Client: The target is a SnoaL-like domain-containing protein from Pseudomonadota.

Target sequence: MDKDQMARIERTADKLEIQEVIYQLARGIDRCDEEVLKNCYHEGATDDHGQFKGTAEEFITWVIPVLKTMEATQHCICNILINLDGEKAKTESYFLAFHRLNIKEVDSDMVAAGRYLDSFEKKDGVWAITHRHAVFDWNRLDPSTDTWNKGPAKEELERGARAPLDPSYSS

Starting minibinder: SSDFFDDEILEDLVEYVRNAAKKIKKEAGDDPEEVKKKLKPLLSYLAYMFGLSKSEVDYIEKLVQ

Consultant: All structures and outcomes here are computed predictions, so real binding may differ.

Client: True or false: the binder is predicted to bind less well with isoleucine in place of Asn19, glutamine in place of Glu27, tryptophan in place of Tyr45 and asparagine in place of Met49.

Consultant: False; predicted binding improves, and all four carry forward. On the binder's second helix, Trp45 reaches target His99, Leu101 and Met110, previously covered by Met49, while Asn49 keeps only Met110. The larger ring may suit this mostly nonpolar patch, though its effect isn't isolated. Positions 19 and 27 make no lasting contact.

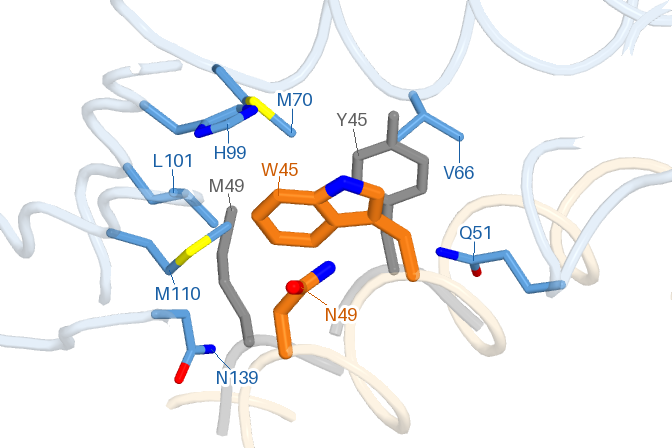
Tryptophan in place of Tyr45 and asparagine in place of Met49 near target His99, Leu101 and Met110, with old side chains gray, new ones orange and target residues blue. Each close-up shows one of several predicted models, with close polar atoms joined by dashes; the text follows the consensus of the predictions, so the two can differ.

Client: Should we expect weaker binding with asparagine in place of Asp12, tryptophan in place of Tyr16, valine in place of Ser44 and isoleucine in place of Phe50?

Consultant: Yes, far weaker than the best design so far, in the model. The binder loses Asp12's salt bridge to target Lys104, one of Tyr16's hydrogen bonds to target Thr69, and Ser44's bond to target Gln51, which valine's side chain cannot make.

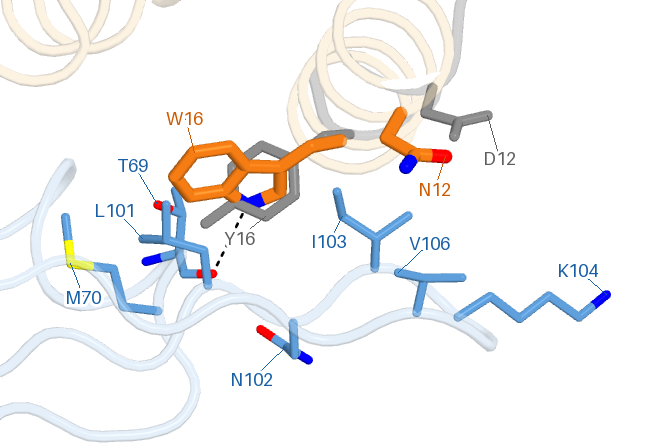
Tryptophan in place of Tyr16 and asparagine in place of Asp12, near target Thr69 and Lys104.

Client: Is it neutral to put tyrosine in place of Lys38, serine in place of Pro41 and threonine in place of Tyr48?

Consultant: No, it's predicted to help, and all three stay. The binder shifts: Tyr38 gains contact with target Pro65, and Ser41 remains against target Trp62. Where Tyr48 rested on target Gln51, Thr48 hydrogen-bonds to its backbone and meets target Gly50 and Phe136. A shorter side chain may let the helix sit closer.

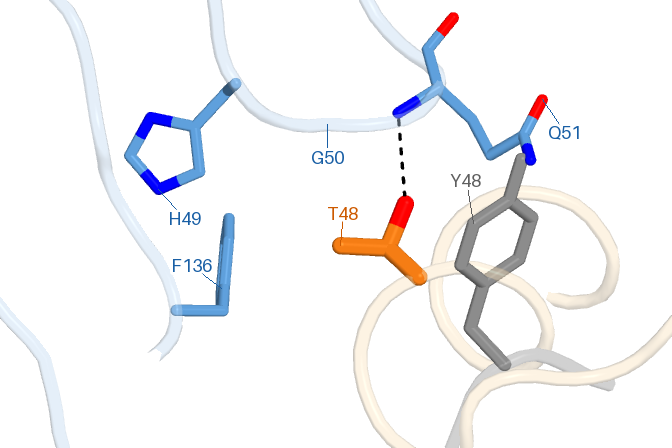
Threonine in place of Tyr48, near target Gly50, Gln51 and Phe136.

Client: True or false: threonine in place of Ala20 and aspartate in place of Thr48 weaken predicted binding.

Consultant: True, modelled binding falls. Position 20 still meets target Thr69, and Asp48 adds a backbone bond with target Phe52. The cost may come from placing a charge against the target's nonpolar Phe136, or from binder Tyr16 losing its hydrogen bond.

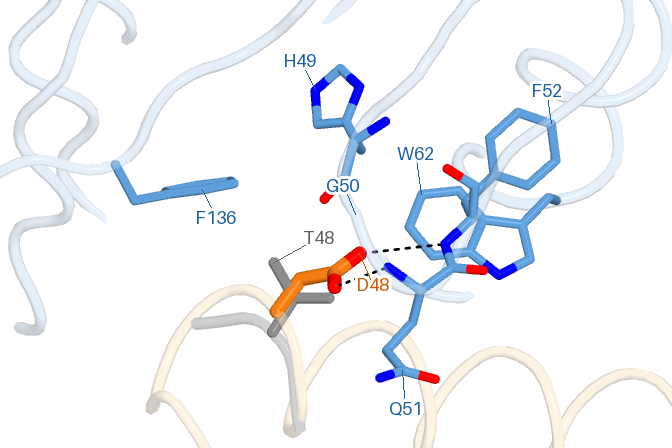
Aspartate in place of Thr48, near target Gln51, Phe52 and Phe136.

Client: Would a design bind worse with tyrosine in place of Asp12, threonine in place of Ser41 and methionine in place of Phe50?

Consultant: Yes, much worse by prediction. Tyr12 trades the salt bridge for a hydrogen bond to target Ser108, and Thr41 adds target Val66. Phe50 covered target Leu101, Met110 and Leu141, whereas flexible methionine reaches only Leu141, suggesting this patch prefers a broad ring.

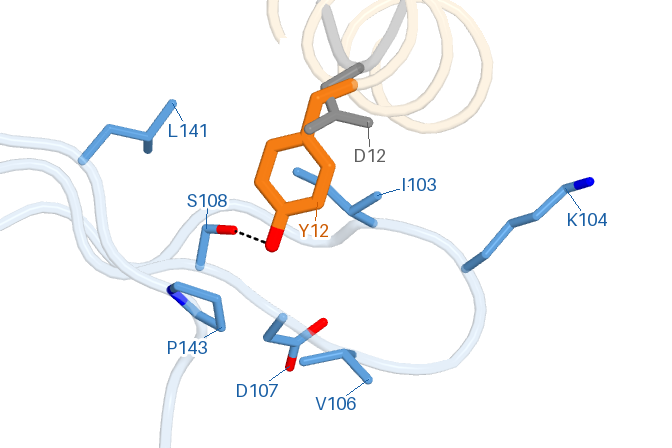
Tyrosine in place of Asp12, near target Ile103, Lys104 and Ser108.

Client: Is binding unaffected by valine in place of Ile19, glutamate in place of Ala20 and tyrosine in place of Lys37?

Consultant: No, it's expected to suffer. Tyr37 settles against target Thr61, but the shorter Val19 loses target Asn102 and Ile103. Glu20 stays on target Thr69 while binder Lys23 leaves it, perhaps through crowding.

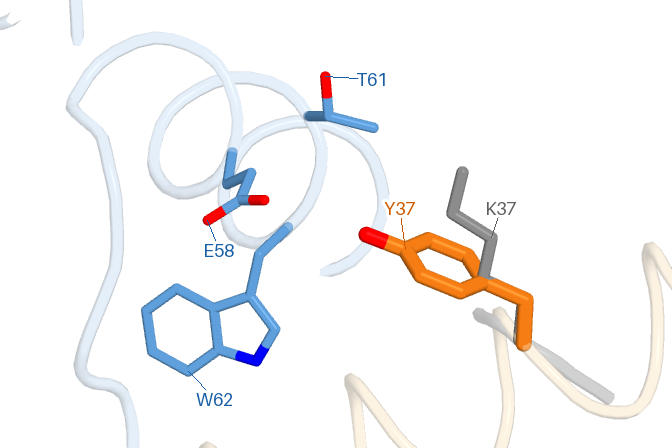
Tyrosine in place of Lys37, near target Glu58, Thr61 and Trp62.

Client: True or false: modelled binding drops with phenylalanine in place of Glu15 and isoleucine in place of Leu42.

Consultant: True, the predicted drop is large. Position 15 extends from target Ile103 to both its neighbors, but Ile42 only grazes target Val66, where leucine sat firmly. Branching nearer the backbone may fit poorly there.

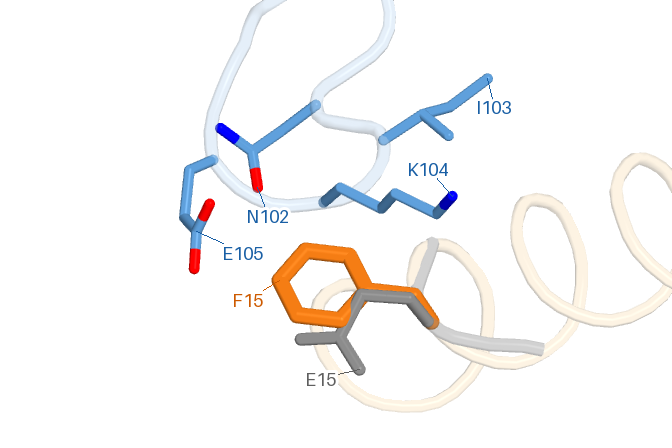
Phenylalanine in place of Glu15, near target Asn102, Ile103 and Lys104.

Client: Should binding be worse with leucine in place of both Tyr16 and Ile19, tyrosine in place of Lys23 and methionine in place of Gln27?

Consultant: Yes, far worse, as computed. The binder repositions and Met27 finds new neighbors, including target Ile60 and Ile64. But the first helix gives up hydrogen bonds to target Thr69 and Pro65 and a salt bridge to target Glu71, which the new packing apparently cannot replace.

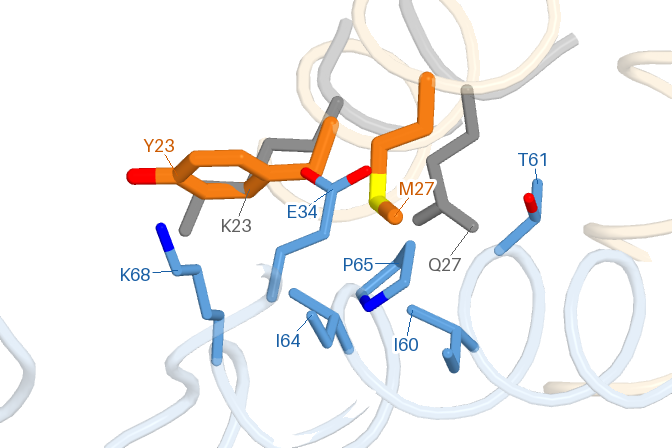
Methionine in place of Gln27 and tyrosine in place of Lys23, near target Pro65 and Lys68, with the old binder overlaid on the new pose.

Client: Are leucine in place of Asp12 and alanine in place of Val64 neutral?

Consultant: No, they improve predicted binding, and both are kept. Leu12 gives up the salt bridge to target Lys104 but stays against target Ile103, plausibly a better partner for a hydrocarbon than for a charge. Position 64, on the binder's third helix, makes no stable contact, though it could contribute indirectly.

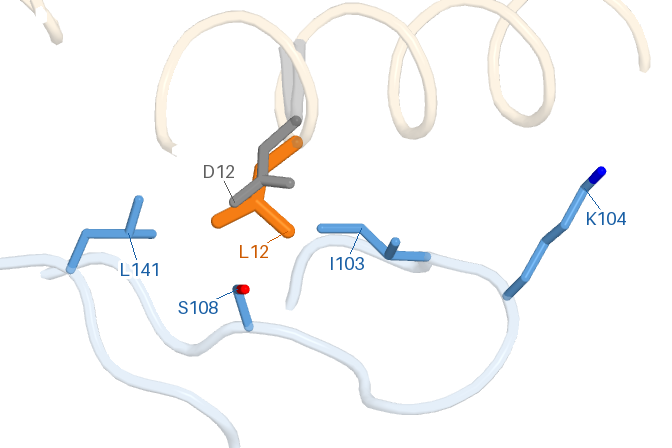
Leucine in place of Asp12, near target Ile103 and Lys104.

Client: True or false: predicted binding declines with glutamine in place of Glu11, phenylalanine in place of Tyr16 and asparagine in place of Lys40.

Consultant: False; it should bind about as well, so the best design so far stands. Phe16 loses the hydrogen bond to target Thr69 but keeps target Leu101 and adds Met70, suggesting the hydroxyl is dispensable. Positions 11 and 40 don't engage the target.

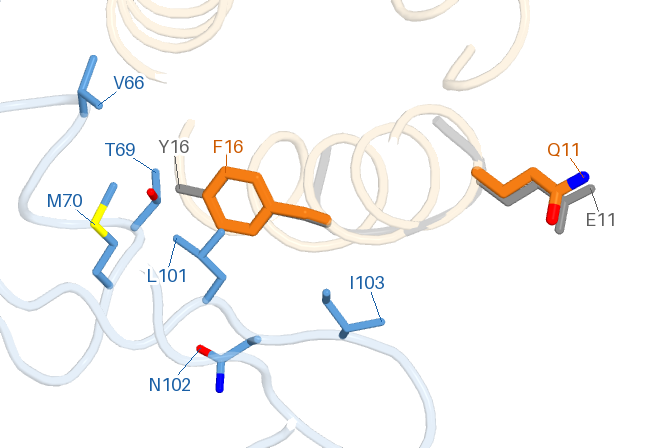
Phenylalanine in place of Tyr16 and glutamine in place of Glu11, with target Thr69, Met70 and Leu101.

Client: For choosing what to keep, should binding worsen with serine in place of Glu15, arginine in place of Lys23, glutamate in place of Gln27 and phenylalanine in place of Leu42?

Consultant: Yes, it's predicted to worsen greatly. Arg23 and Glu27 form salt bridges to target Glu71 and Lys68, but hydrogen bonds to target Asn102 and Pro65 disappear. Unlike glutamine, charged glutamate cannot donate to a backbone carbonyl. Phe42 retains target Val66.

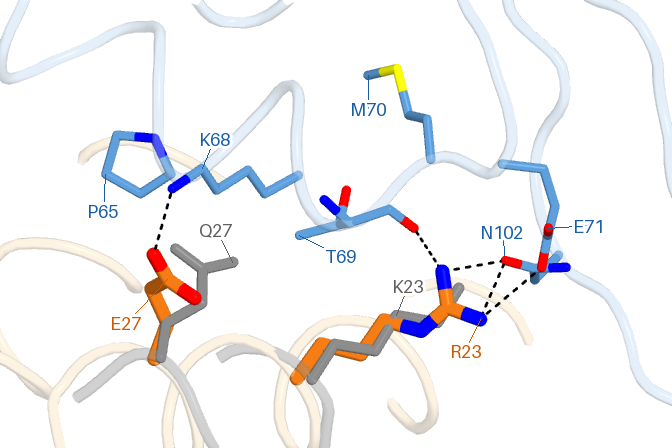
Arginine in place of Lys23 and glutamate in place of Gln27, near target Pro65, Lys68 and Glu71.

Client: Is it neutral to have leucine in place of Ala20, proline in place of Ser44 and threonine in place of Ala47?

Consultant: No, it's computed to be very harmful. Ala20 and Ala47 lay against target Thr69 and Gln51, but the new design has no reliable placement, so contacts can't explain the result. Proline may disrupt the second helix.

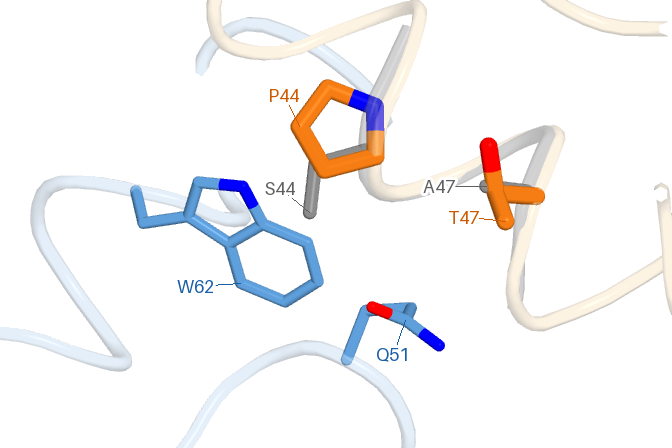
Proline in place of Ser44 and threonine in place of Ala47, with target Gln51 and Trp62.

Client: True or false: lysine in place of Glu15 and tyrosine in place of Lys23 reduce expected binding.

Consultant: True, sharply so in the prediction. Position 15 had little contact to lose. Tyr23 turns toward target Glu34 and Pro65, abandoning lysine's bonds to target Thr69 and Asn102. Binder Gln27 also loses Pro65, possibly displaced by the ring.

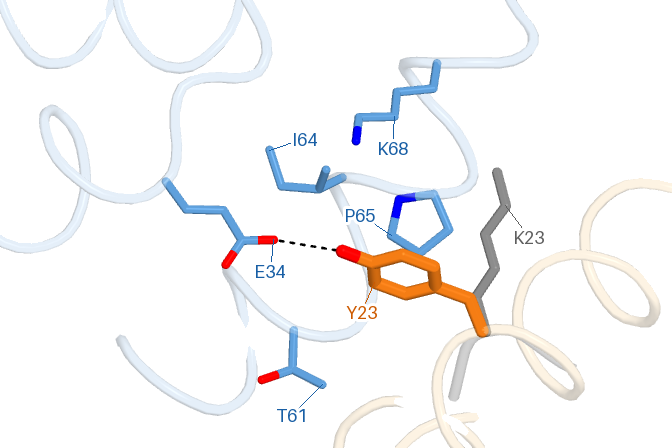
Tyrosine in place of Lys23, near target Glu34 and Pro65, with the old binder overlaid on the new pose.

Client: Would you expect poorer binding with serine in place of Leu12, leucine in place of Tyr16, asparagine in place of Thr48 and valine in place of Phe50?

Consultant: Yes, far poorer in the model. Ser12 only brushes target Ile103, Leu16 cannot bond to target Thr69, Asn48 loses target Phe136, and Val50 falls short of phenylalanine's patch. Thinner nonpolar packing is a likely cause.

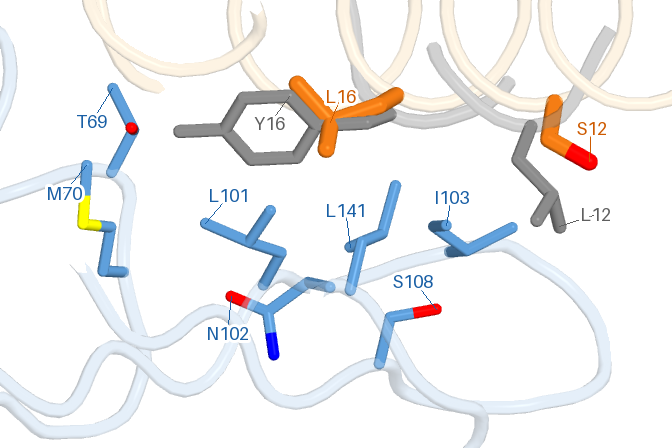
Leucine in place of Tyr16 and serine in place of Leu12, near target Thr69, Leu101 and Ile103.

Client: Are glycine in place of Glu15, glutamine in place of Ala20, phenylalanine in place of Tyr38 and alanine in place of Ser41 neutral together?

Consultant: No, predicted binding falls steeply. Positions 20, 38 and 41 keep their partners, but binder Lys23 loses target Thr69, as it did alongside Glu20. Glycine may also loosen the first helix.

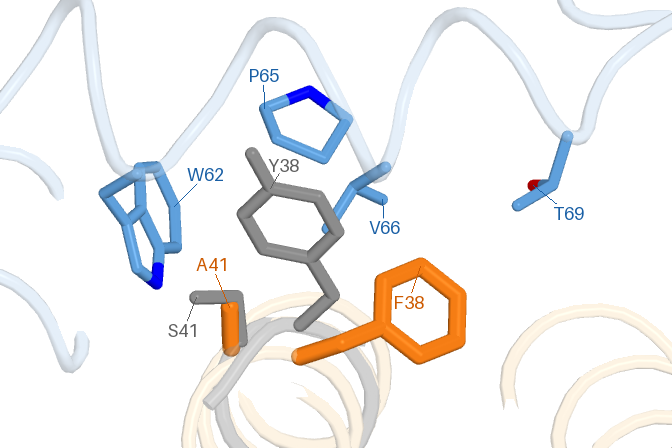
Phenylalanine in place of Tyr38 and alanine in place of Ser41, near target Trp62, Pro65 and Thr69.

Client: True or false: tyrosine in place of Glu15 and leucine in place of Phe50 lower computed affinity.

Consultant: True, it's predicted to bind less well. Position 15 remains marginal, while Leu50 loses target Leu101 and merely skims Met110 and Leu141. Being hydrophobic seems insufficient without the ring's shape.

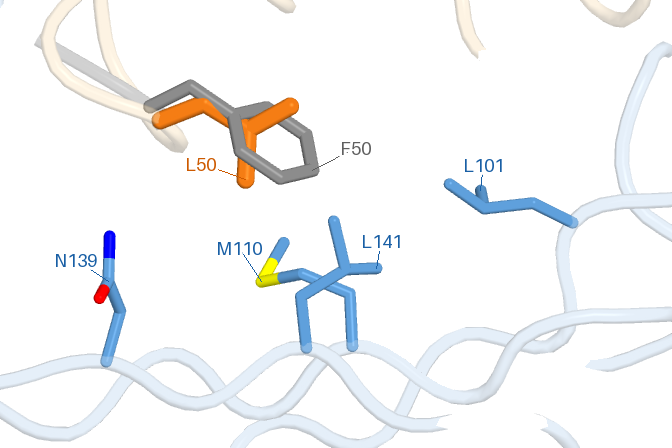
Leucine in place of Phe50, near target Leu101, Met110 and Leu141.

Client: Should a design fare worse combining leucine in place of Phe50 with alanine in place of Tyr38, asparagine in place of Ser41 and tyrosine in place of Ser44?

Consultant: Yes, predicted binding is much weaker. Asn41 keeps target Trp62 and Tyr44 leans on target Gln51, but Leu50 holds only target Met110. Ala38 and binder Gln27 both lose target Pro65, so two separate patches appear to loosen.

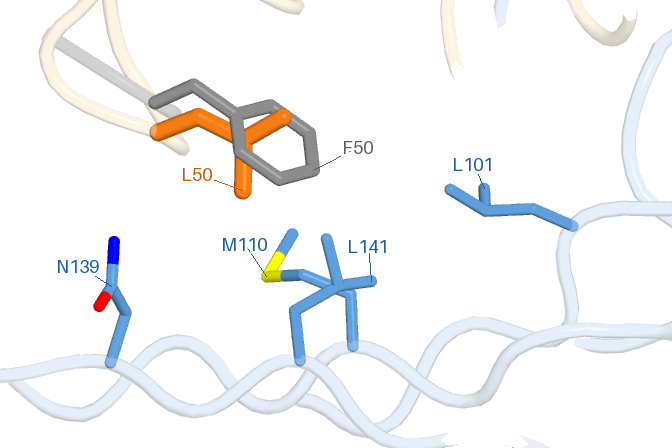
Leucine in place of Phe50, with target Leu101, Met110, Asn139 and Leu141.

Client: Are aspartate in place of Ile24 and isoleucine in place of Ser41 neutral substitutions?

Consultant: No, they're strongly detrimental in the model. Ile41 keeps target Trp62, but Asp24 hardly reaches target Thr69, and binder Tyr16 and Ala20 lose their hold on it. A charge may be unwelcome where isoleucine packed.

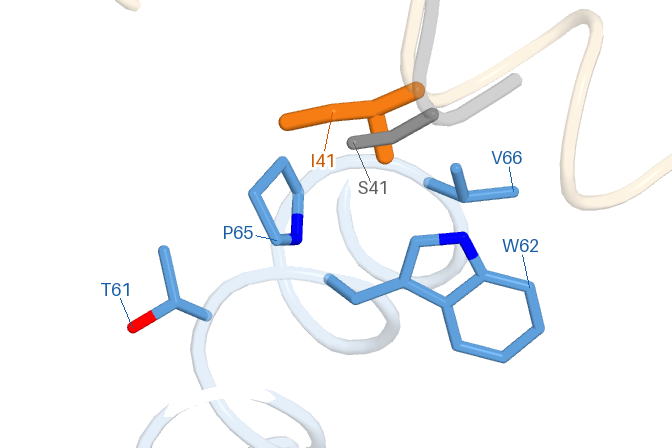
Isoleucine in place of Ser41, near target Trp62 and Val66.

Client: True or false: expected binding weakens with glycine in place of Ala20, aspartate in place of Ile24, valine in place of Leu42 and threonine in place of Ser44.

Consultant: True, by a wide predicted margin. Val42 keeps target Val66, and Thr44 gains packing against target Gln51, Phe52 and Trp62. However, positions 20 and 24 nearly lose target Thr69, and binder Tyr16 and Gln27 lose hydrogen bonds, suggesting a poorly seated first helix.

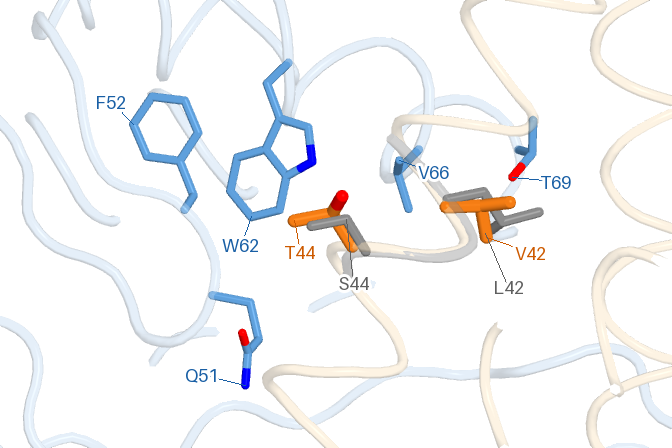
Threonine in place of Ser44 and valine in place of Leu42, near target Gln51, Trp62 and Val66.

Client: Which design is best overall?

Consultant: The one that adds Leu12 and Ala64 to Ile19, Gln27, Tyr38, Ser41, Trp45, Thr48 and Asn49. Its interface is confidently modelled, and it is predicted to bind far better than the start.

Final sequence: SSDFFDDEILELLVEYVRIAAKKIKKQAGDDPEEVKKYLKSLLSWLATNFGLSKSEVDYIEKLAQ

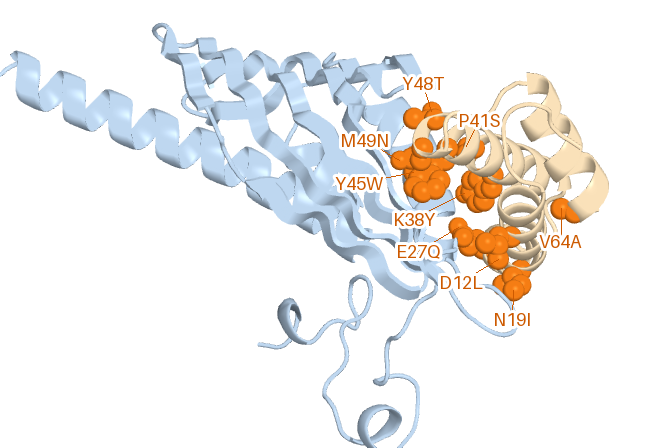
The final complex, with the target pale blue, the binder pale orange and side chains that differ from the start as orange spheres.

Client: What does this target want from a binder?

Consultant: The predictions favor aromatic rings on its nonpolar surface: Trp45 against target Trp62, Val66, Met70 and His99; Phe50 across target Leu101, Met110 and Leu141; Tyr38 on target Pro65; and tyrosine or phenylalanine at 16. Aliphatic side chains complete the packing, with Leu12 and Ile19 on target Ile103, Ala20 and Ile24 on target Thr69, and Leu42 on target Val66. Small Ser41 sits beside target Trp62, while Lys23, Gln27 and Thr48 hydrogen-bond to the target backbone at Thr69, Pro65 and Gln51.

The predictions disfavor removing the ring at binder position 16 or 50, replacing Ala20 or Leu42, tyrosine at 23, aspartate at 24 or 48, and proline at 44. Since the substitutions come in groups, each preference is an inference, but new contacts repeatedly fail to rescue designs that give up this packing or these backbone bonds.